# An antibody Fv at the surface of an Alteromonadaceae CcdB family protein

The starting design was an antibody Fv whose two variable domains lay side by side on its target, a CcdB family protein from Alteromonadaceae. Every structure here was modeled, and every effect on binding is a prediction rather than a measurement.

Target sequence: MNFTQFSLCEAYEQRLVILTNTLFNDVESILVAPIQIQAERILIKGLQIPLIINDTNCYVDLLDIATISKKNIKPVACSDLSEYRTAIKAGLDLLIDGF

Starting design: VH: QVQLQQSGAELVKPGASVKLSCKASGYTFTKFIMYWVKQRPGQGLEWIGEIQFYNGNTNFNEKFKSKATLTVDKSSSTAYMQLSSLTSEDSAVYYCTRGVTLAYWGQGTLVTVSA VL: DIQMTQSPASLSVSVGETVTITCRASENIDNGLAWYQQKQGKSPQLLVYAADYLGDGVPSRFSGSGSGTQYSLKINSLQSEDFGSYYCQHHEIGSYTFGGGTKLEIK

Co-folded model of the target and the binder:
């Protein structure tokens, strides 16, 4: 199954955003991060990226990034999180580079 | 493989509270989300809320925010829904369901509110 | 809140016929739509997710289509086991609104 970077999918009963660039659509393992409901939590700035879906406060959890087999993903709504590219990329840089 | 076993039917009086359970068995992953759905007799389906099993975070249909409380017990893989201040409008079958696509459904628990 | 308007409310048909059930969202839901079948006395079962993807084990005579605010479920060559109720649902974080349902009855 082909995937699109910054789209949502389901795997392992979790809602995930795909981080692997779509240019690498022939790989078997893809990098993902879960989408969590924020509720009353205080987010870790830069590493838990806030977003709003249907008036619900959520976040992309870069502290829980993982690789999964792309055969296990199921498409969900045509949600596109590419507007969060800069914040997500900065969070990955922070994890790797410290800044 | 995933099976959701819900607690048995409840007959309760108006004004009381009831706590329904939904136990996941088979292969389970603790980061799943449990959803709850209401269906009054002869009526359609109405979502109540969701709970992220890993962290206990909830989100509700505004209609049910003051009616329902969702909790989880990770050690037993069981989700709970408490319904408070019961009225006849709360008489329904209540389902738990799992998966972002709602692919796995419990068998339903009938709640009857009767004086 | 997003409203889901499902039609028809009921439909009386014979085995072998082709049926179409429609679902209209009050605003664009970007294919965040699922279809469920519920047989009398049973739990709902997923048929279609993300507007046009079949659930696991769902017969190919079922198909979903649509975009934006207009969605349809089509059942080709209706079988006797297909009678029951059908529900559409807006399915996205924060919004899991079901349509009012369509009861599919044997003629």
């Amino acid at each position: 199954m082909n995937f699109t970077q910054f789209s949502l999918c389901e795997a392992y009963e979790q809602r995930l955003v795909i981080l692997t660039n779509t240019l690498f659509n022939d790989v078997e393992s893809i990098l993902v991060a879960p989408i969590q409901i924020q509720a009353e939590r205080i987010l870790i700035k830069g590493l838990q990226i806030p977003l709003i879906i249907n008036d619900t406060n959520c976040y992309v959890d870069l502290l829980d990034i993982a690789t999964i087999s792309k055969k296990n993903i199921k498409p969900v709504a045509c949600s596109d999180l590419s507007e969060y590219r800069t914040a997500i990329k900065a969070g990955l840089d922070l994890l790797i580079d410290g800044f | 493989q995933v099976q959701l076993q819900q607690s048995g039917a409840e007959l309760v009086k108006p004004g009381a509270s009831v706590k329904l359970s939904c136990k996941a068995s088979g292969y389970t992953f603790t980061k799943f989300i449990m959803y709850w759905v209401k269906q009054r007799p002869g009526q359609g389906l109405e979502w109540i809320g969701e709970i992220q099993f890993y962290n206990g975070n909830t989100n509700f249909n505004e209609k049910f925010k003051s009616k329902a409380t969702l909790t989880v017990d990770k050690s037993s893989s069981t989700a709970y829904m408490q319904l408070s201040s019961l009225t006849s409008e709360d008489s329904a079958v209540y389902y738990c369901t799992r998966g972002v696509t709602l692919a796995y459904w419990g068998q339903g628990t009938l709640v009857t509110v009767s004086a | 809140d997003i409203q889901m308007t499902q039609s028809p409310a009921s439909l009386s048909v014979s085995v072998g016929e082709t049926v179409t059930i429609t679902c209209r969202a009050s605003e664009n839901i970007d294919n965040g739509l699922a279809w469920y079948q519920q047989k009398q006395g049973k739990s709902p079962q997923l048929l279609v997710y993300a507007a046009d993807y079949l659930g696991d084990g769902v017969p190919s005579r079922f198909s979903g289509s649509g975009s934006g605010t207009q969605y349809s479920l089509k059942i080709n060559s209706l079988q006797s086991e297909d009678f029951g109720s059908y529900y559409c649902q807006h399915h996205e974080i924060g919004s899991y609104t079901f349509g009012g349902g369509t009861k599919l009855e044997i003629k």

Numbering runs sequentially along each chain; binder residues are marked VH or VL. VH covered the target segment from E10 to R15, with salt bridges from VH R98 to target E13 and VH K31 to target D64, while CDR-H2 met target Q36, I37 and A39. VL lay along the target loop from K74 to S79, and its CDR-L3 reached target R15, I53, N54 and T56. At each step, a script made substitutions in the incumbent, the best design so far.

## Around target E10 to R15

Step 1 combined VL Y49F and I93R, and the predicted takeaway was a large deterioration in binding. The variant could not be placed reliably on the target. VL Y49, in the framework, had rested on target K74 and P75, and VL I93, in CDR-L3, on target R15, I53 and T56. Phenylalanine merely removed a hydroxyl, so an arginine among nonpolar groups and beside another arginine was the likelier difficulty.

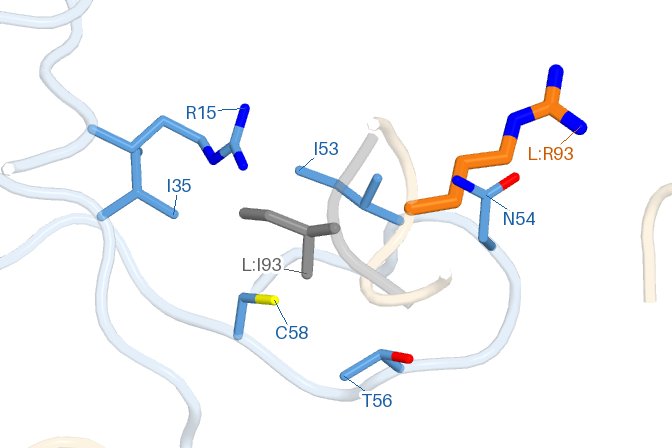
VL I93R overlaid on the earlier pose near target R15, I53 and T56, with the old side chain gray, the new one orange and target residues blue. Only one of the repeated predictions is pictured each time, with dashes for its possible hydrogen bonds; some don't hold up in repeat predictions, and the text doesn't count them.

In step 2, grafting VH F32K, VH T58V and VL H90L onto the incumbent greatly loosened its predicted grip. No dependable pose emerged. VH F32, in CDR-H1, had packed against target E13, whereas the other replaced residues only grazed the target. Lysine might have complemented that glutamate, but it sacrificed a flat packing surface, and its own effect could not be separated.

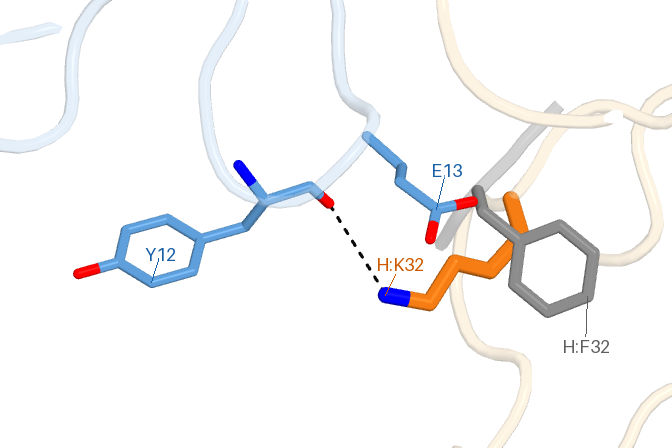
VH F32K beside target Y12 and E13.

Step 3, VH N57E, V100H and T101K, amounted to a severe downgrade in modeled binding. The pose again became uncertain. VH N57 had hydrogen-bonded to the backbone of target I37, something a glutamate side chain cannot do as a donor. In CDR-H3, VH V100 had packed on target E10, Q14 and R15, and VH T101 had bonded to E10; longer replacements may have crowded this close fit.

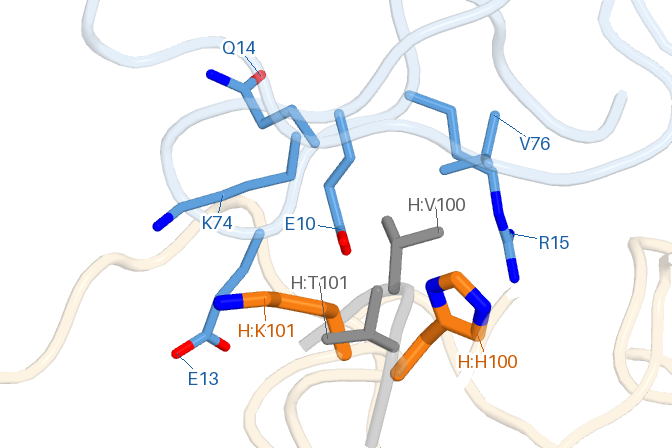
VH V100H and T101K near target E10, Q14, R15 and K74.

Step 4 entered VH F32H with VL G32D, a predicted regression from the incumbent. VH H32 preserved the packing on target E13, and VL D32, in CDR-L1, settled against target A77, which glycine had only brushed. Contacts also appeared with target I37 and Q38. These gains did not explain the decline, although placing a carboxylate against a nonpolar methyl group may have been costly.

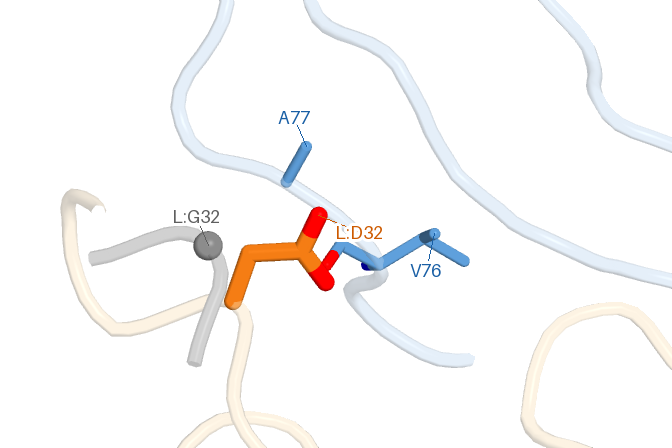
VL G32D beside target V76 and A77.

In step 5, the VH N55S and T101S variant roughly tied with the incumbent on predicted affinity and was not retained. Serine preserved the backbone and side-chain hydrogen bonds from VH position 101 to target E10, suggesting that threonine's methyl group added little. VH S55 lost only glancing contacts, and VH F29 slipped off target Q14.

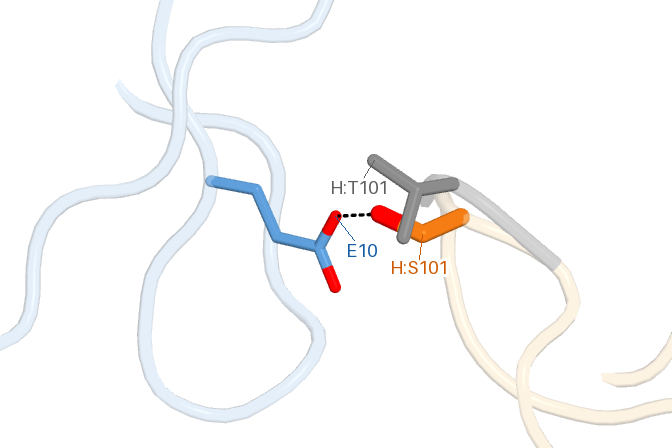
VH T101S beside target E10.

For step 6, VH F32H, N57E and V100Q, the computed verdict was much weaker binding. No reliable pose remained to show what became of the contacts with target E13, I37 and the surface under VH V100. VH F32H had allowed a pose in step 4, which pointed toward the other substitutions. VH N57E had now accompanied an uncertain pose twice, but always alongside a change at VH V100.

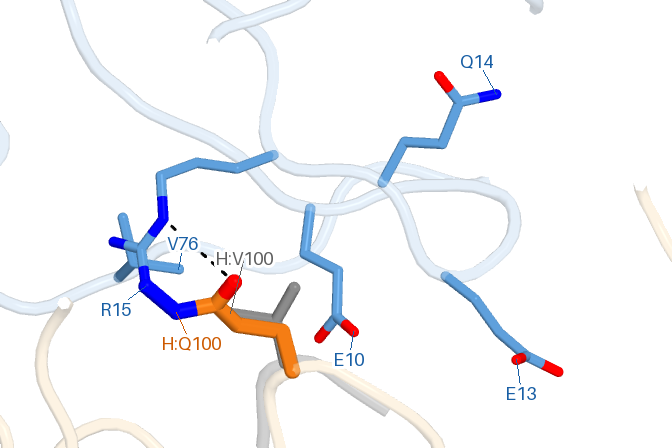
VH V100Q near target E10, E13, Q14 and R15.

Adding VH Q52I, R98K and V100R in step 7 sharply weakened the modeled hold on the target. The binding arrangement was unresolved. Isoleucine could not reproduce the hydrogen bonds from VH Q52 to target Q36 and I37, lysine offered target E13 a shorter partner than arginine, and VH R100 introduced positive charge near target R15. Any of these could have contributed.

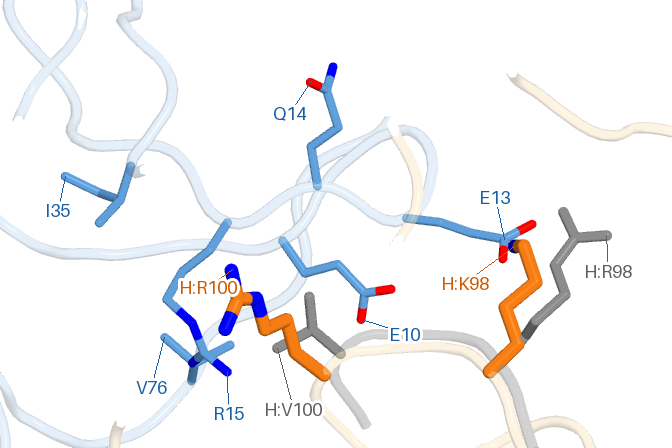
VH V100R and R98K overlaid on the earlier pose near target E10, E13 and R15.

Step 8, VH Y35L with G99A, was a predicted downgrade. VH L35 lost the tyrosine's faint contact with target R15, while the VH A99 backbone gained a hydrogen bond to it. VH V100 shifted toward target E13, giving up its bond to E10 and its packing on Q14, and VL E92 released target N54. Replacing the flexible glycine may have reshaped CDR-H3.

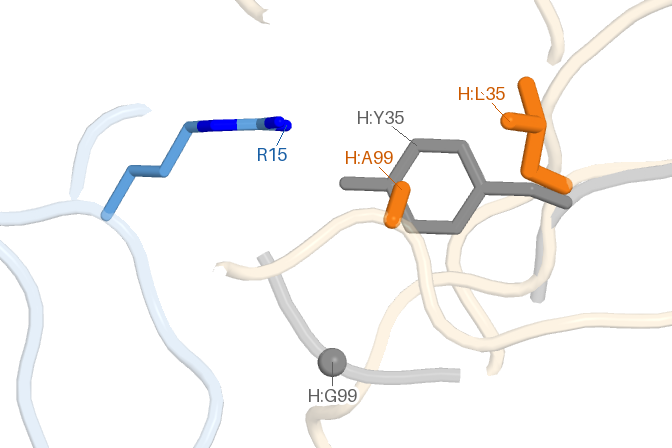
VH G99A and Y35L near target R15, with the old binder overlaid on the new pose.

## Along target K74 to S79 and its neighbors

Step 9 entered VH F29S with A103E, a predicted improvement on the incumbent. VH A103, in CDR-H3, had made no lasting contact, but glutamate reached target K74 and formed a salt bridge. VH S29 abandoned the phenylalanine's packing on target Y12 and Q14, and VH V100 lost its backbone bond to target E10. The new charge pair plausibly outweighed these losses, though it was never tested alone. Both substitutions were carried forward.

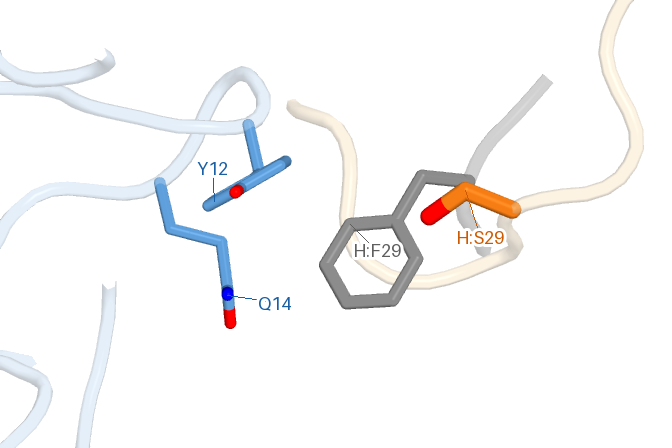
VH F29S near target Y12 and Q14.

In step 10, the VL I29Y, Y53L and G94A variant lost to the incumbent on computed affinity. VL L53, in CDR-L2, still packed on target P75, but VL A50 no longer did. VL A94 gained contact with target T56, and VL Y29 made no stable contact. Aromatic rings stack well on proline, so leucine may have been a poorer partner.

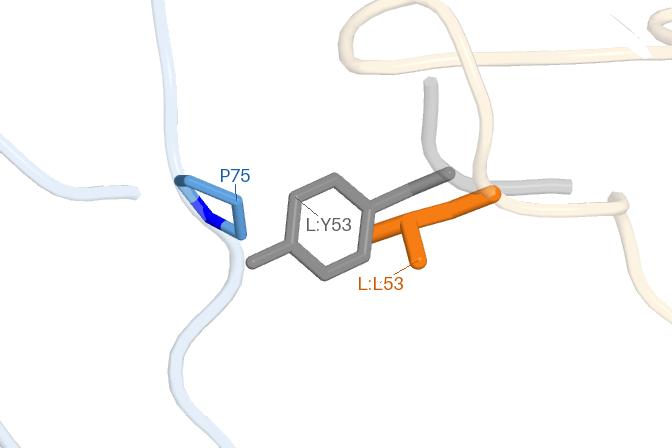
VL Y53L beside target P75.

Step 11 brought VH L102F, VL D30N and VL E92D, and the upshot was stronger predicted binding. VL N30 kept its packing and backbone hydrogen bond with target C78. The shorter VL D92 retained target N54 and A77 but let go of I53 and S79. VH position 102 stayed off the target, while VH Q52 and VL I93 shed some contacts. The contacts thus left the gain unexplained; reduced negative charge or better internal packing were possibilities. This variant became the incumbent.

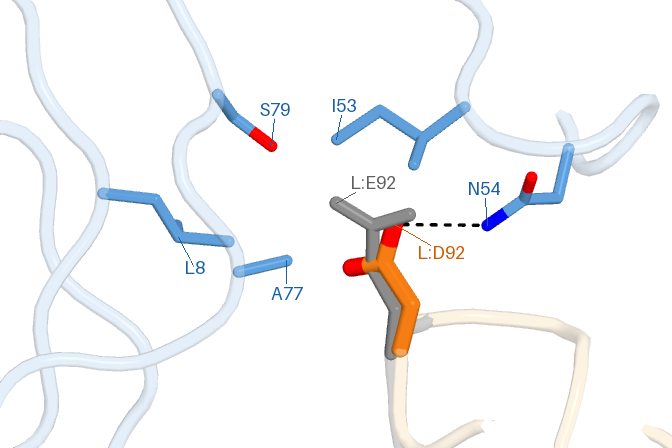
VL E92D among target I53, N54, A77 and S79.

Grafting VL I29V, Y53D and I93V onto that design in step 12 loosened its predicted grip. VL V93 kept the isoleucine's contacts with target R15, I53 and N54, and VL V29 lost only a slight touch on target A77. VL D53, however, scarcely reached target P75, and VL A50 came off target V76. As in step 10, losing the ring over the proline was a plausible cause.

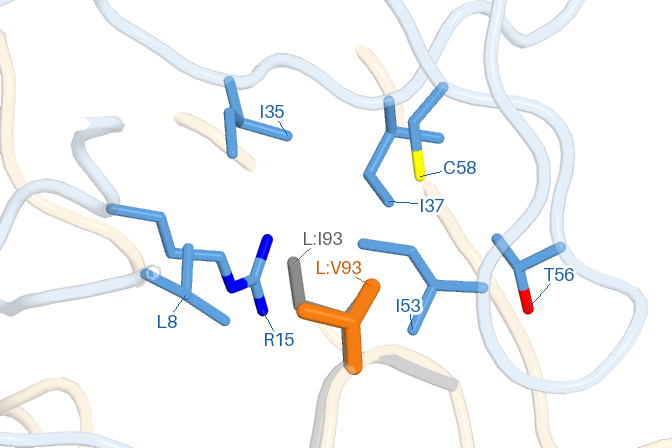
VL I93V near target L8, R15, I35 and I53.

Step 13, VH F32L, VH V100D and VL D92Y, was approximately neutral for modeled binding and was set aside. VH L32 largely withdrew from target E13. VH D100 bonded to the E13 backbone but lay near the like charge of target E10. VL Y92 exchanged the bond to target N54 for broad packing on target L8, I53, V76, A77 and S79. Gains and losses may have canceled.

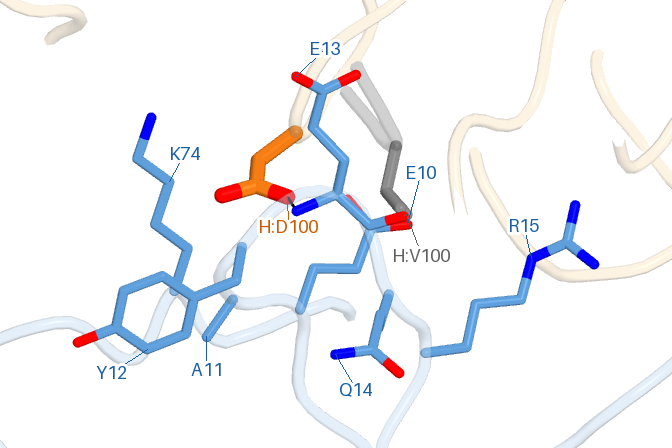
VH V100D near target E10, A11, E13 and K74.

## Where CDR-H3 and CDR-L3 meet the target

In step 14, the VH Y35F, VH G99V and VL G94L variant fell far behind the incumbent in predicted affinity. VH Y35 had by then formed a hydrogen bond to target R15, which phenylalanine could not keep. VH V99 traded a backbone bond to target E13 for packing, and VL L94 pressed on target R15, I37 and T56. VH V100 lost its contacts with target E13, Q14 and R15, suggesting that bulk in place of the glycines displaced CDR-H3.

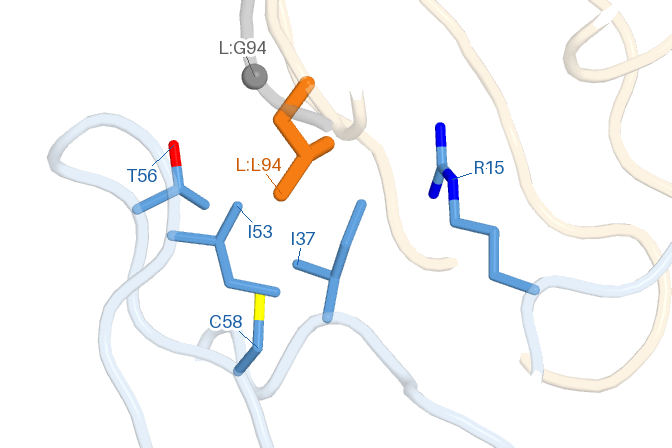
VL G94L near target R15, I37 and T56.

For step 15, VL D92S, I93F and Y96R in CDR-L3, the prediction was a steep decline in binding. VL S92 kept the bond to target N54, and VL F93 extended its packing to target L8, I35, I37, T56 and C58. VL R96, however, replaced a hydrogen bond to target R15 with a nearby like charge, and VH lost packing on target E13, R15 and A39. Repulsion probably contributed, though the larger ring may also have disturbed the fit.

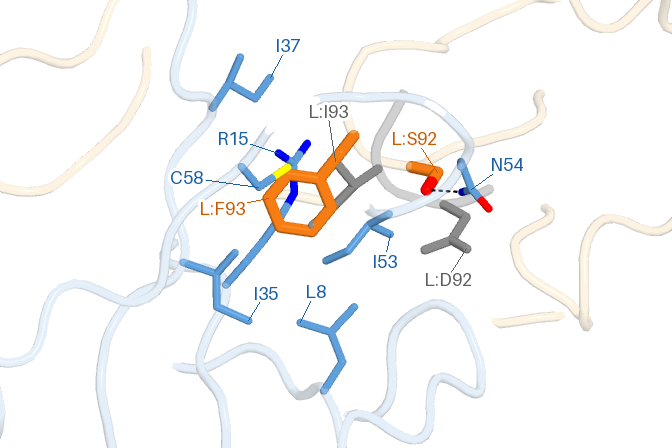
VL I93F and D92S near target L8, R15, I35, I53 and N54.

Adding VH Q52N, VH T101L and VL H91V in step 16 tightened the predicted grip. VH T101 no longer had a stable contact in the incumbent, whereas leucine packed on target K74 and V76. VL V91 only skimmed target V76 and A77, VL I93 gained target L8, and VH N52 gave up the bond to target Q36. The added nonpolar packing probably outweighed this and some lost VH contacts with target E13 to R15. All three substitutions were kept.

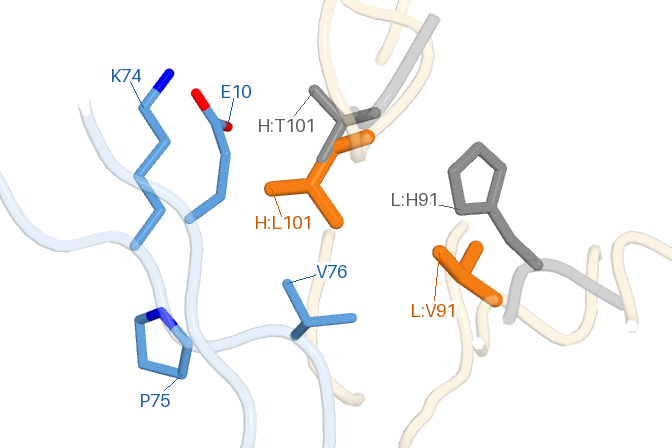
VH T101L and VL H91V near target K74, P75 and V76.

## The assembled interface

The step 16 variant was the best design overall, with a confidently modeled interface and far stronger predicted binding than the start. It carried VH F29S, Q52N, T101L, L102F and A103E, with VL D30N, H91V and E92D.

Final design: VH: QVQLQQSGAELVKPGASVKLSCKASGYTSTKFIMYWVKQRPGQGLEWIGEINFYNGNTNFNEKFKSKATLTVDKSSSTAYMQLSSLTSEDSAVYYCTRGVLFEYWGQGTLVTVSA VL: DIQMTQSPASLSVSVGETVTITCRASENINNGLAWYQQKQGKSPQLLVYAADYLGDGVPSRFSGSGSGTQYSLKINSLQSEDFGSYYCQHVDIGSYTFGGGTKLEIK

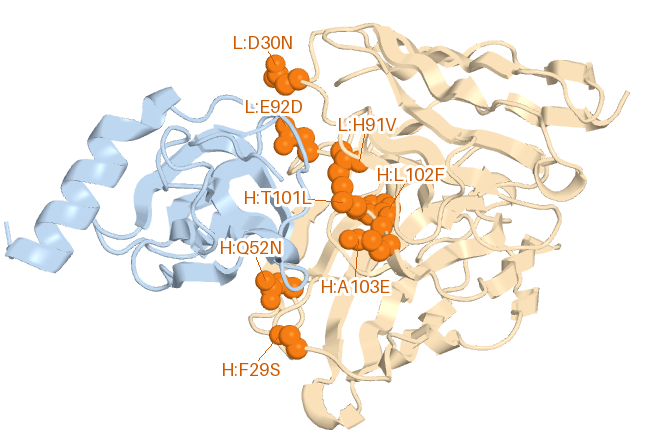
The final complex, with the target pale blue, the binder pale orange and side chains differing from the start as orange spheres.

## What the target asked of a binder

Because substitutions came in groups, these preferences remain inferences. Around target R15, the predictions favored hydrogen-bonding tyrosines at VH 35 and VL 96, an acid at VH 50, and branched nonpolar side chains at VH 100 and VL 93. Target E13 was served by VH R98 and the ring of VH F32, and target I37 and R41 by hydrogen bonds from VH N57.

Along the target's K74 to S79 loop, they favored acids at VH 103 and VL 56 to pair with K74, leucine at VH 101 against K74 and V76, tyrosines at VL 49 and 53 over P75, and a backbone bond from VL 30 to C78. VL 92 appeared to accept either a short acid bonding to target N54 or a broadly packing tyrosine.

The predictions argued against positive charge near target R15, removing the ring over target P75, and replacing the glycines at VH 99 and VL 94. More extensive contact did not by itself bring better predicted binding.